# Side-chain substitutions in a minibinder against a PemK/MazF family toxin

The target was a type II toxin-antitoxin system toxin of the PemK/MazF family, from Actinomycetota. The site comprised its C-terminal helix and tail, with neighbouring strands and loops.

Target sequence: MNRGDVYSIILPQNAGHEISGKRFAVILQSDAFLPRSVVIIAPTSQSARPIVLRPQIEIGGDITRVVLDQVRAVSIDRLKDHIGTIEVHEQWAIDDAIRALFGLN

Starting binder, 73 residues in three helices: SNYSAEELAEKLAEILGAGIGLDSIKSPEARKAFLIRVHKNYIAIVESSGDDDPKRQEALAQVKETLREIENS

Here is the predicted structure of the unmutated complex.
Amino acid sequence: MNRGDVYSIILPQNAGHEISGKRFAVILQSDAFLPRSVVIIAPTSQSARPIVLRPQIEIGGDITRVVLDQVRAVSIDRLKDHIGTIEVHEQWAIDDAIRALFGLN
Amino acid sequence: SNYSAEELAEKLAEILGAGIGLDSIKSPEARKAFLIRVHKNYIAIVESSGDDDPKRQEALAQVKETLREIENS
């Protein structure tokens, strides 16, 4: 499991408008350092508004968006199938959006 | 202090969402200001990088167009 890997996930229904149910998740955490009982992910959504916090990626030929304003820490047991890995330019867009979100210039 | 891994993950996700999610900003004016700030930050980061990669420049152009739309809304 590496940063930029895409897994299928089942997210619990929470209060509010958070993404839930069967989704894809992009791993945002470096796997180099930790036992992975809990991992940091961003869910994907095909209907997400095209704002900077939701960079576009492609999964299995389908266009979707990484919803970085709904970053979650989840139990590793919620990650099911490994679907693939995002491309380098998709990783750059995610990194730039994360820096912009947290004001890390 | 005796949370399972799943309970801890859910609590961390709640904290992260509350701190950075658009739904955590109740005022429409504050949401617009937040979106403008983050789009401008992205543009500054990419332009200061000096990277002319076509995919990164395409993303930059889309972000600039979205910023204009937000500012005019």

All structures and changes in binding were computed, and none was measured in the laboratory. Substitutions refer to the binder, and each variant was compared with the working design, the best up to that point.

## 1. Tyr3Phe

Tyr3Phe left predicted affinity essentially unchanged and was not kept. Neither ring at this binder loop position made lasting contact with the target, so the hydroxyl probably mattered little.

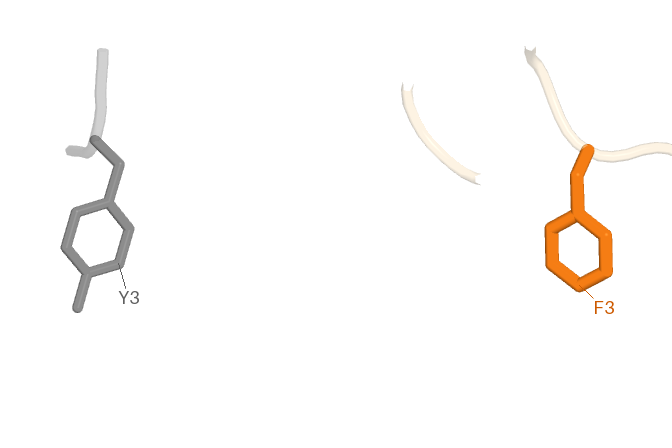
Tyr3Phe, with no target residue near enough to draw; close-ups show old side chains in gray, new ones in orange and target residues in blue. Here and below, any dashes link polar atoms that lie close in one sampled model; the text counts only contacts that most of the models share.

## 2. Ala9Gln+Arg56Glu

With Ala9Gln+Arg56Glu, computed binding went down sharply, and the complex could not be modelled reliably. Binder Ala9 had rested against target Val38 and Val74, while binder Arg56 in helix 3 had formed a salt bridge with target Asp96. Glutamate would be expected to repel that aspartate, although the larger glutamine may also have contributed.

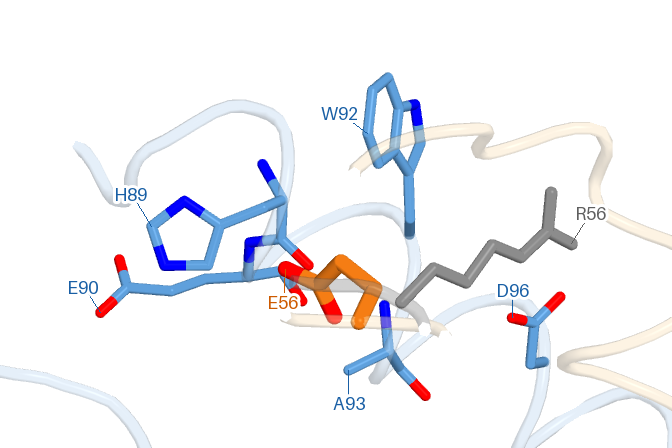
Arg56Glu overlaid on the earlier pose, with target His89, Trp92 and Asp96.

## 3. Leu12Thr+Ala13Val

Leu12Thr+Ala13Val ranked level with the working design and was set aside. In helix 1, threonine lost the leucine's faint contact with target Ala73, while valine extended the alanine's contact with target Arg72 to Ile40, Val71 and Ala73. The effects may have been small or may have cancelled.

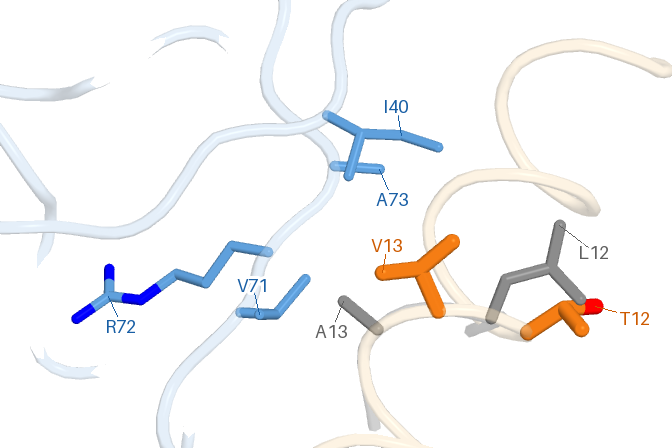
Leu12Thr+Ala13Val beside target Ile40, Val71, Arg72 and Ala73.

## 4. Ala5Glu

Ala5Glu made no appreciable difference to computed binding. Alanine in helix 1 had only grazed target Val38, whereas glutamate lay against it and hydrogen-bonded to target Ser37. Such a bond may gain little over hydrogen bonding with water. The starting sequence remained the working design.

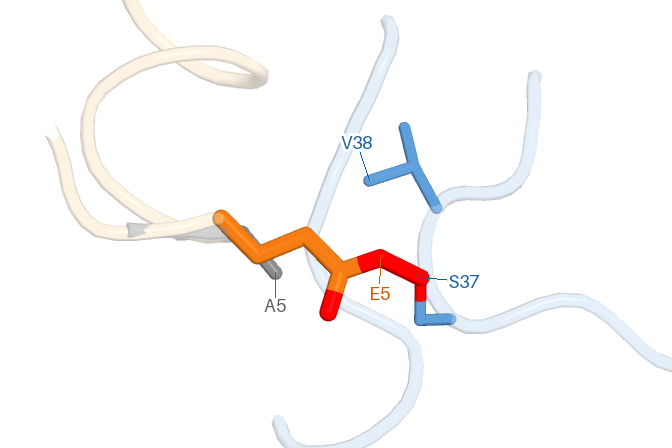
Ala5Glu beside target Ser37 and Val38.

## 5. Gln62Lys+Arg68Ala

Predicted affinity increased with Gln62Lys+Arg68Ala, and both substitutions were carried forward. Neither original helix 3 residue had engaged the target. The lysine now brushed target Gln56, the alanine stayed clear, and binder Leu8 gained contact with target Phe102. These modest changes did not readily explain the gain or assign it to either substitution.

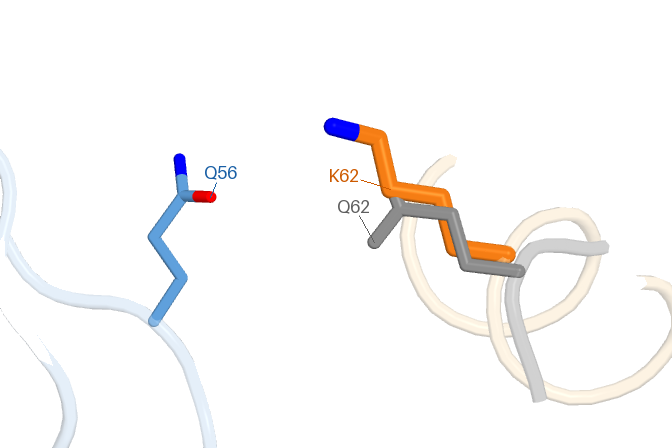
Gln62Lys beside target Gln56.

## 6. Leu8Phe+Leu16Ile

The modelled interaction got weaker with Leu8Phe+Leu16Ile. In the new working design, binder Leu8 lay against target Ile98, Arg99 and Phe102, and binder Leu16 against target Gln70 and Val71. Phenylalanine lost its hold on the target, and isoleucine only skimmed Val71. Both replacements were hydrophobic, suggesting that shape mattered along helix 1.

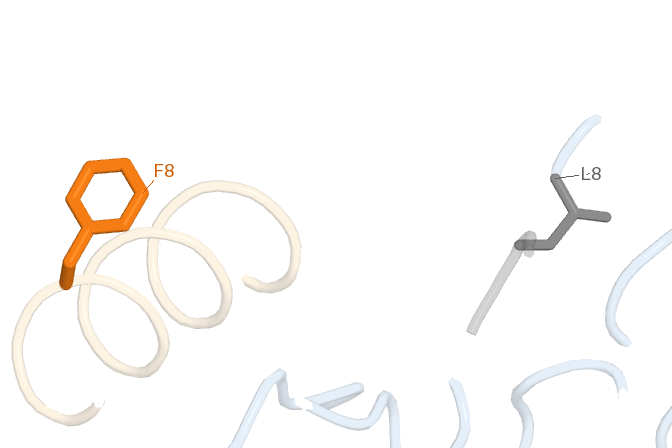
Leu8Phe, with no target residue near enough to draw.

## 7. Val63Phe

Val63Phe came out behind in the prediction. The ring added target Ile51 to the valine's contact with target Val52, but binder Thr66 lost its hydrogen bond to the backbone of target Pro50. Binder Tyr42 and Asp53 also parted from target Ala97 and Trp92, respectively. The extra bulk on helix 3 probably displaced its neighbours.

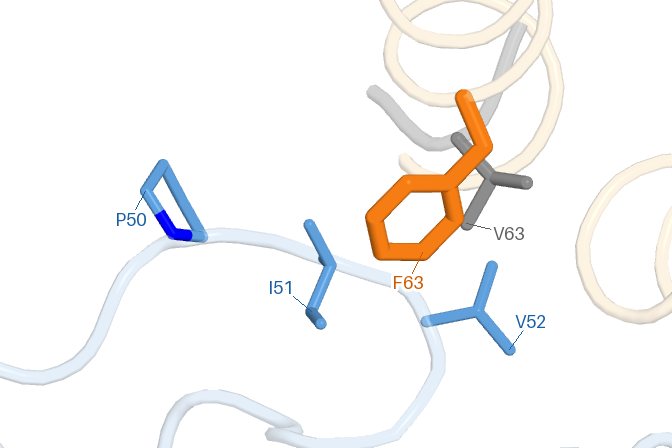
Val63Phe beside target Pro50, Ile51 and Val52.

## 8. Val46Asn

Val46Asn caused a large decrease in predicted affinity and left the binder's placement uncertain. The valine in helix 2 had sat against target Asp96, the salt-bridge partner of binder Arg56. A compact nonpolar group may help shield that pair from water, which a polar amide would do poorly.

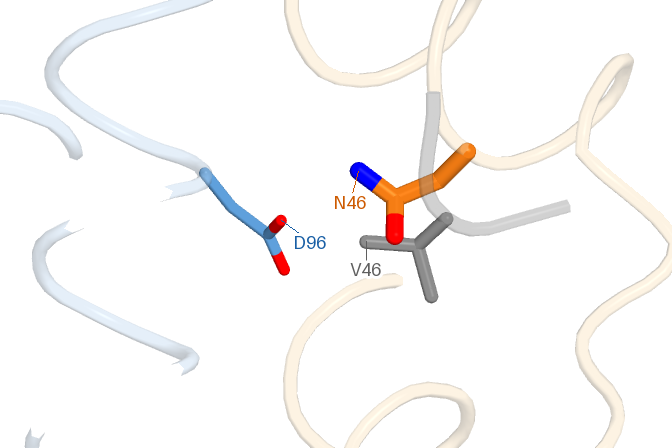
Val46Asn beside target Asp96.

## 9. Ala5Trp

Computed binding went down with Ala5Trp. Alanine now sat against target Asp95, but tryptophan found no stable partner. The binder moved, and its Leu8 left target Ile98, Arg99 and Phe102. Glutamate had been tolerated in the earlier setting, so the large, rigid indole was the likely difficulty.

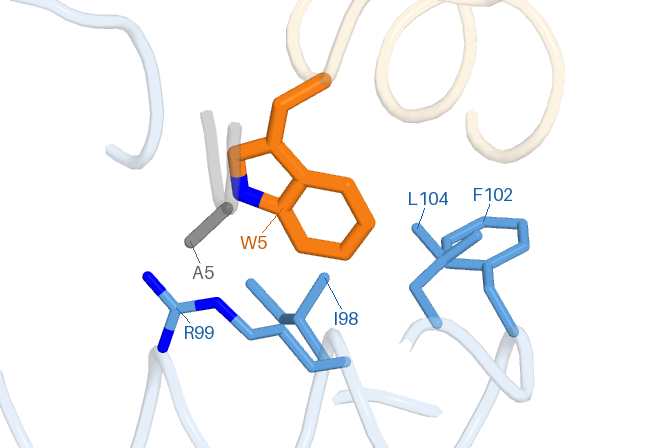
Ala5Trp near target Ile98, Arg99, Phe102 and Leu104.

## 10. Glu10Asp+Arg56His

Glu10Asp+Arg56His ranked far worse, with no dependable binding arrangement. Binder Glu10 had only lightly met target Gln29 and Ile40. Histidine, shorter than arginine and mostly neutral, would be unlikely to preserve the salt bridge to target Asp96. This agreed with variant 2, although neither changed position 56 alone.

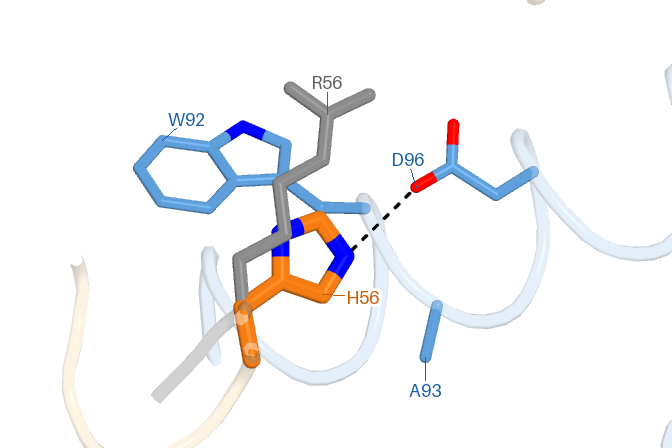
Arg56His beside target Trp92, Ala93 and Asp96.

## 11. Leu35Asp+Tyr42Phe

Predicted affinity decreased with Leu35Asp+Tyr42Phe, both in helix 2. Aspartate traded the leucine's hydrophobic contact with target Ile51 for a salt bridge to target Arg49. Phenylalanine kept the tyrosine's contacts with target Val52, Asp96 and Ala97 but lost Ala100. The new ion pair apparently could not offset one or both losses.

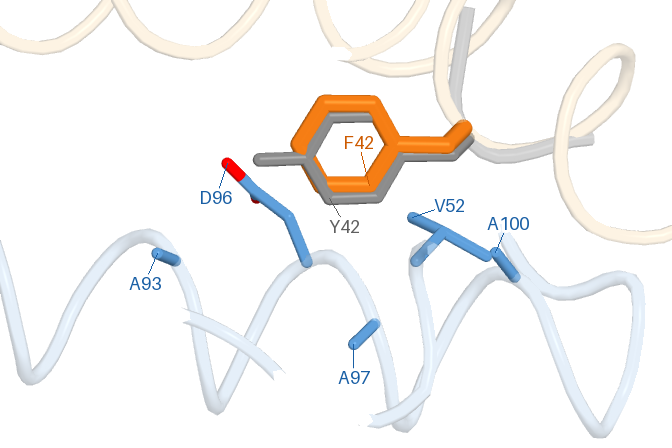
Tyr42Phe among target Val52, Ala93, Asp96, Ala97 and Ala100.

## 12. Leu12Val

Leu12Val weakened the modelled interaction. The leucine had nestled among target Val71, Leu101 and Phe102; the shorter valine held none of them, and binder Leu8 also lost target Phe102. Reach probably mattered here. Threonine had been tolerated in variant 3, but alongside Ala13Val and when the leucine was scarcely engaged.

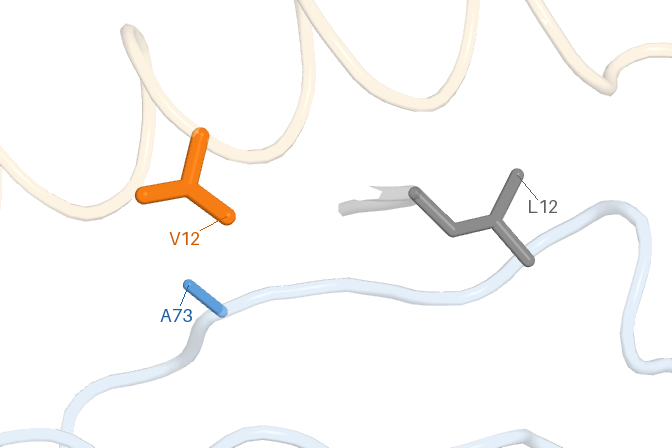
Leu12Val near target Ala73.

## 13. Glu6Tyr+Val46Arg

Glu6Tyr+Val46Arg came out far behind in the prediction, and no trustworthy complex emerged. Binder Glu6 had lain against target Arg3 and Ser30. Arginine at binder position 46 might have paired with target Asp96, but might equally have crowded and repelled binder Arg56. The result matched variant 8, though the tyrosine could share responsibility.

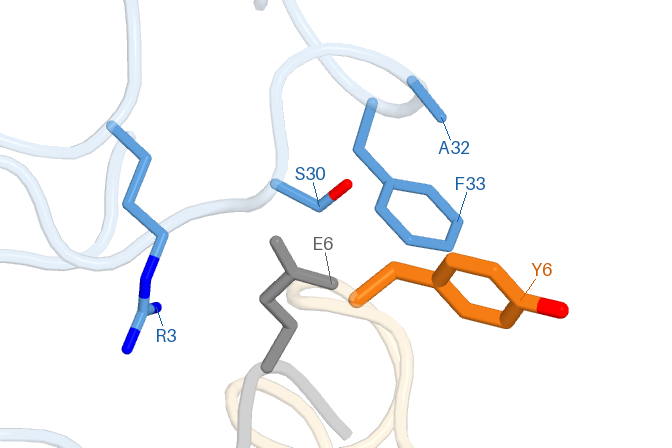
Glu6Tyr overlaid on the earlier pose, with target Arg3, Ser30, Ala32 and Phe33.

## 14. Ala13Arg+Phe34Leu

Ala13Arg+Phe34Leu ranked worse than the working design. Arginine gave up the alanine's contact with target Ile40 and only grazed target Val71 and Ala73, a nonpolar patch ill suited to a charge. In helix 2, leucine lost the phenylalanine's contact with target Leu101. Either loss could have been responsible.

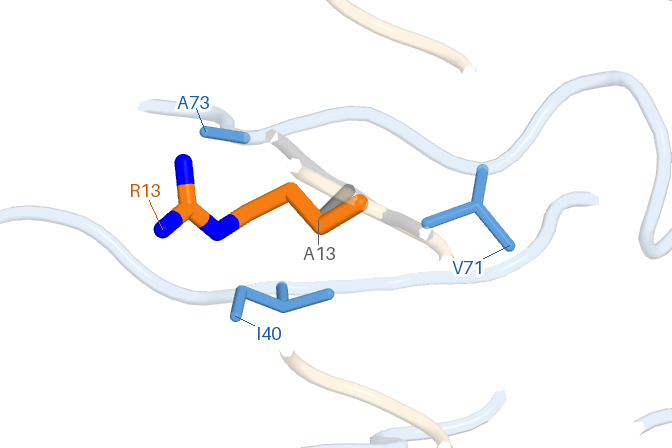
Ala13Arg near target Ile40, Val71 and Ala73.

## 15. Leu8Trp+Ala13Leu

With Leu8Trp+Ala13Leu, the modelled interaction became weaker. Tryptophan kept target Phe102 and reached Leu104 but lost Ile98 and Arg99. The new leucine added target Val71 to Ile40, while binder Leu12 lost target Leu101. The larger side chains may have kept helix 1 from seating closely.

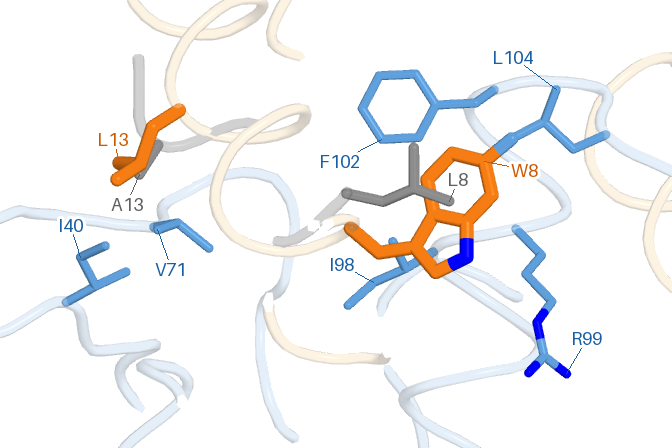
Leu8Trp+Ala13Leu among target Ile40, Val71, Ile98, Phe102 and Leu104.

## 16. His39Met

Computed binding fell steeply with His39Met, and the model could not settle on a placement. The histidine in helix 2 had lain against target Ile51 and Val52 and hydrogen-bonded to the Val52 backbone. Methionine could supply nonpolar surface but no comparable bond, which suggested that this polar contact anchored the binder.

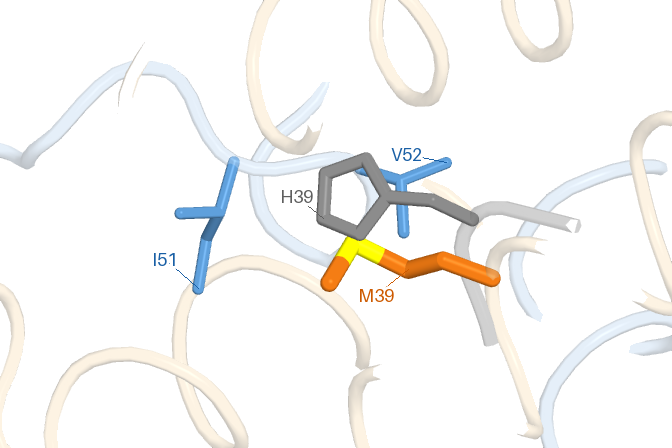
His39Met overlaid on the earlier pose, with target Ile51 and Val52.

## 17. Ile15Met

Ile15Met produced a large increase in predicted affinity and entered the working design. Isoleucine had rested against target Phe102, whereas methionine only brushed Leu101 and Phe102. Elsewhere, binder Glu10 and Arg56 gained contact with target Ile40 and Trp92, while binder Ala5, Leu8 and Leu22 lost target Asp95, Arg99 and Asp69, respectively. The flexible, unbranched side chain may have let helix 1 settle better, but the contacts did not explain the size of the gain.

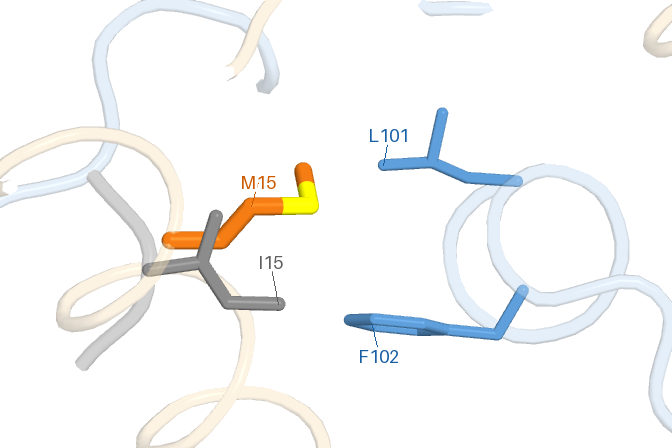
Ile15Met beside target Leu101 and Phe102.

## 18. Leu8His+Lys11His

Predicted affinity decreased greatly with Leu8His+Lys11His. Binder Leu8 had fitted against target Ile98, Phe102 and Leu104, and binder Lys11 had skimmed target Phe102. Neither histidine engaged the target. The binder shifted, gaining contact with target Leu53 while helix 1 lost target Leu28, Gln29 and Ile40. A polar ring at position 8 probably suited the hydrophobic patch poorly, though its effect was not isolated.

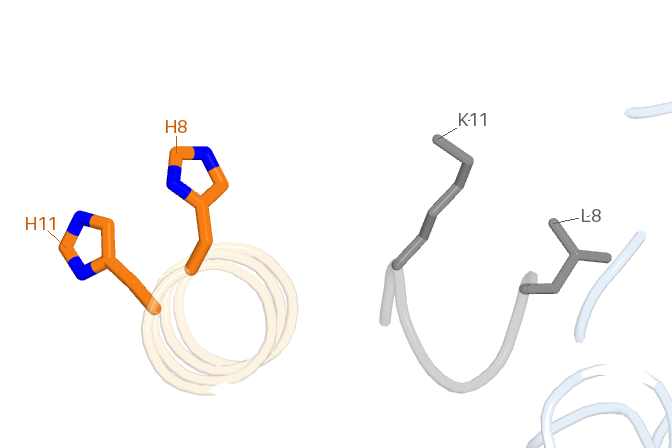
Leu8His+Lys11His, with no target residue near enough to draw.

## Final design and what the predictions favored

The best design was variant 17, carrying Ile15Met+Gln62Lys+Arg68Ala. It ranked far better than the start, with a confidently predicted interface.

Final sequence: SNYSAEELAEKLAEMLGAGIGLDSIKSPEARKAFLIRVHKNYIAIVESSGDDDPKRQEALAKVKETLAEIENS

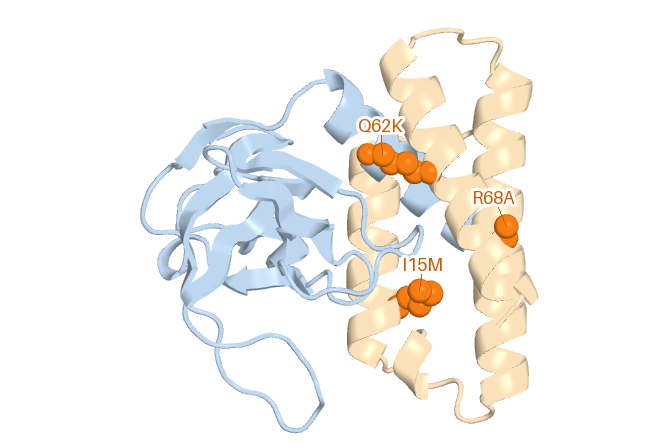
The final complex, with the target pale blue, the binder pale orange and the side chains that differ from the start as orange spheres.

The predictions favored leucines at binder positions 8, 12 and 16, along the largely hydrophobic surface formed by target Val71, Ile98, Leu101, Phe102 and Leu104, with a flexible methionine at 15. At the target's Pro50 to Val52 loop, they favored hydrogen bonding from binder His39 and a compact Val63, which left room for binder Thr66 to bond to the backbone. At target Asp96, they favored a small nonpolar Val46 and a long, positive Arg56. Binder Phe34 and Tyr42 added aromatic contacts with the target's C-terminal helix. Support for positions 8, 16, 34, 42 and 56, and for Lys62 and Ala68, came only from paired substitutions.

The predictions argued against bulky rings at binder positions 5, 8 and 63, shortening Leu12, polar residues at 46, and giving up the His39 hydrogen bond or the Arg56 salt bridge. New contacts brought no computed benefit in several variants that disturbed existing ones.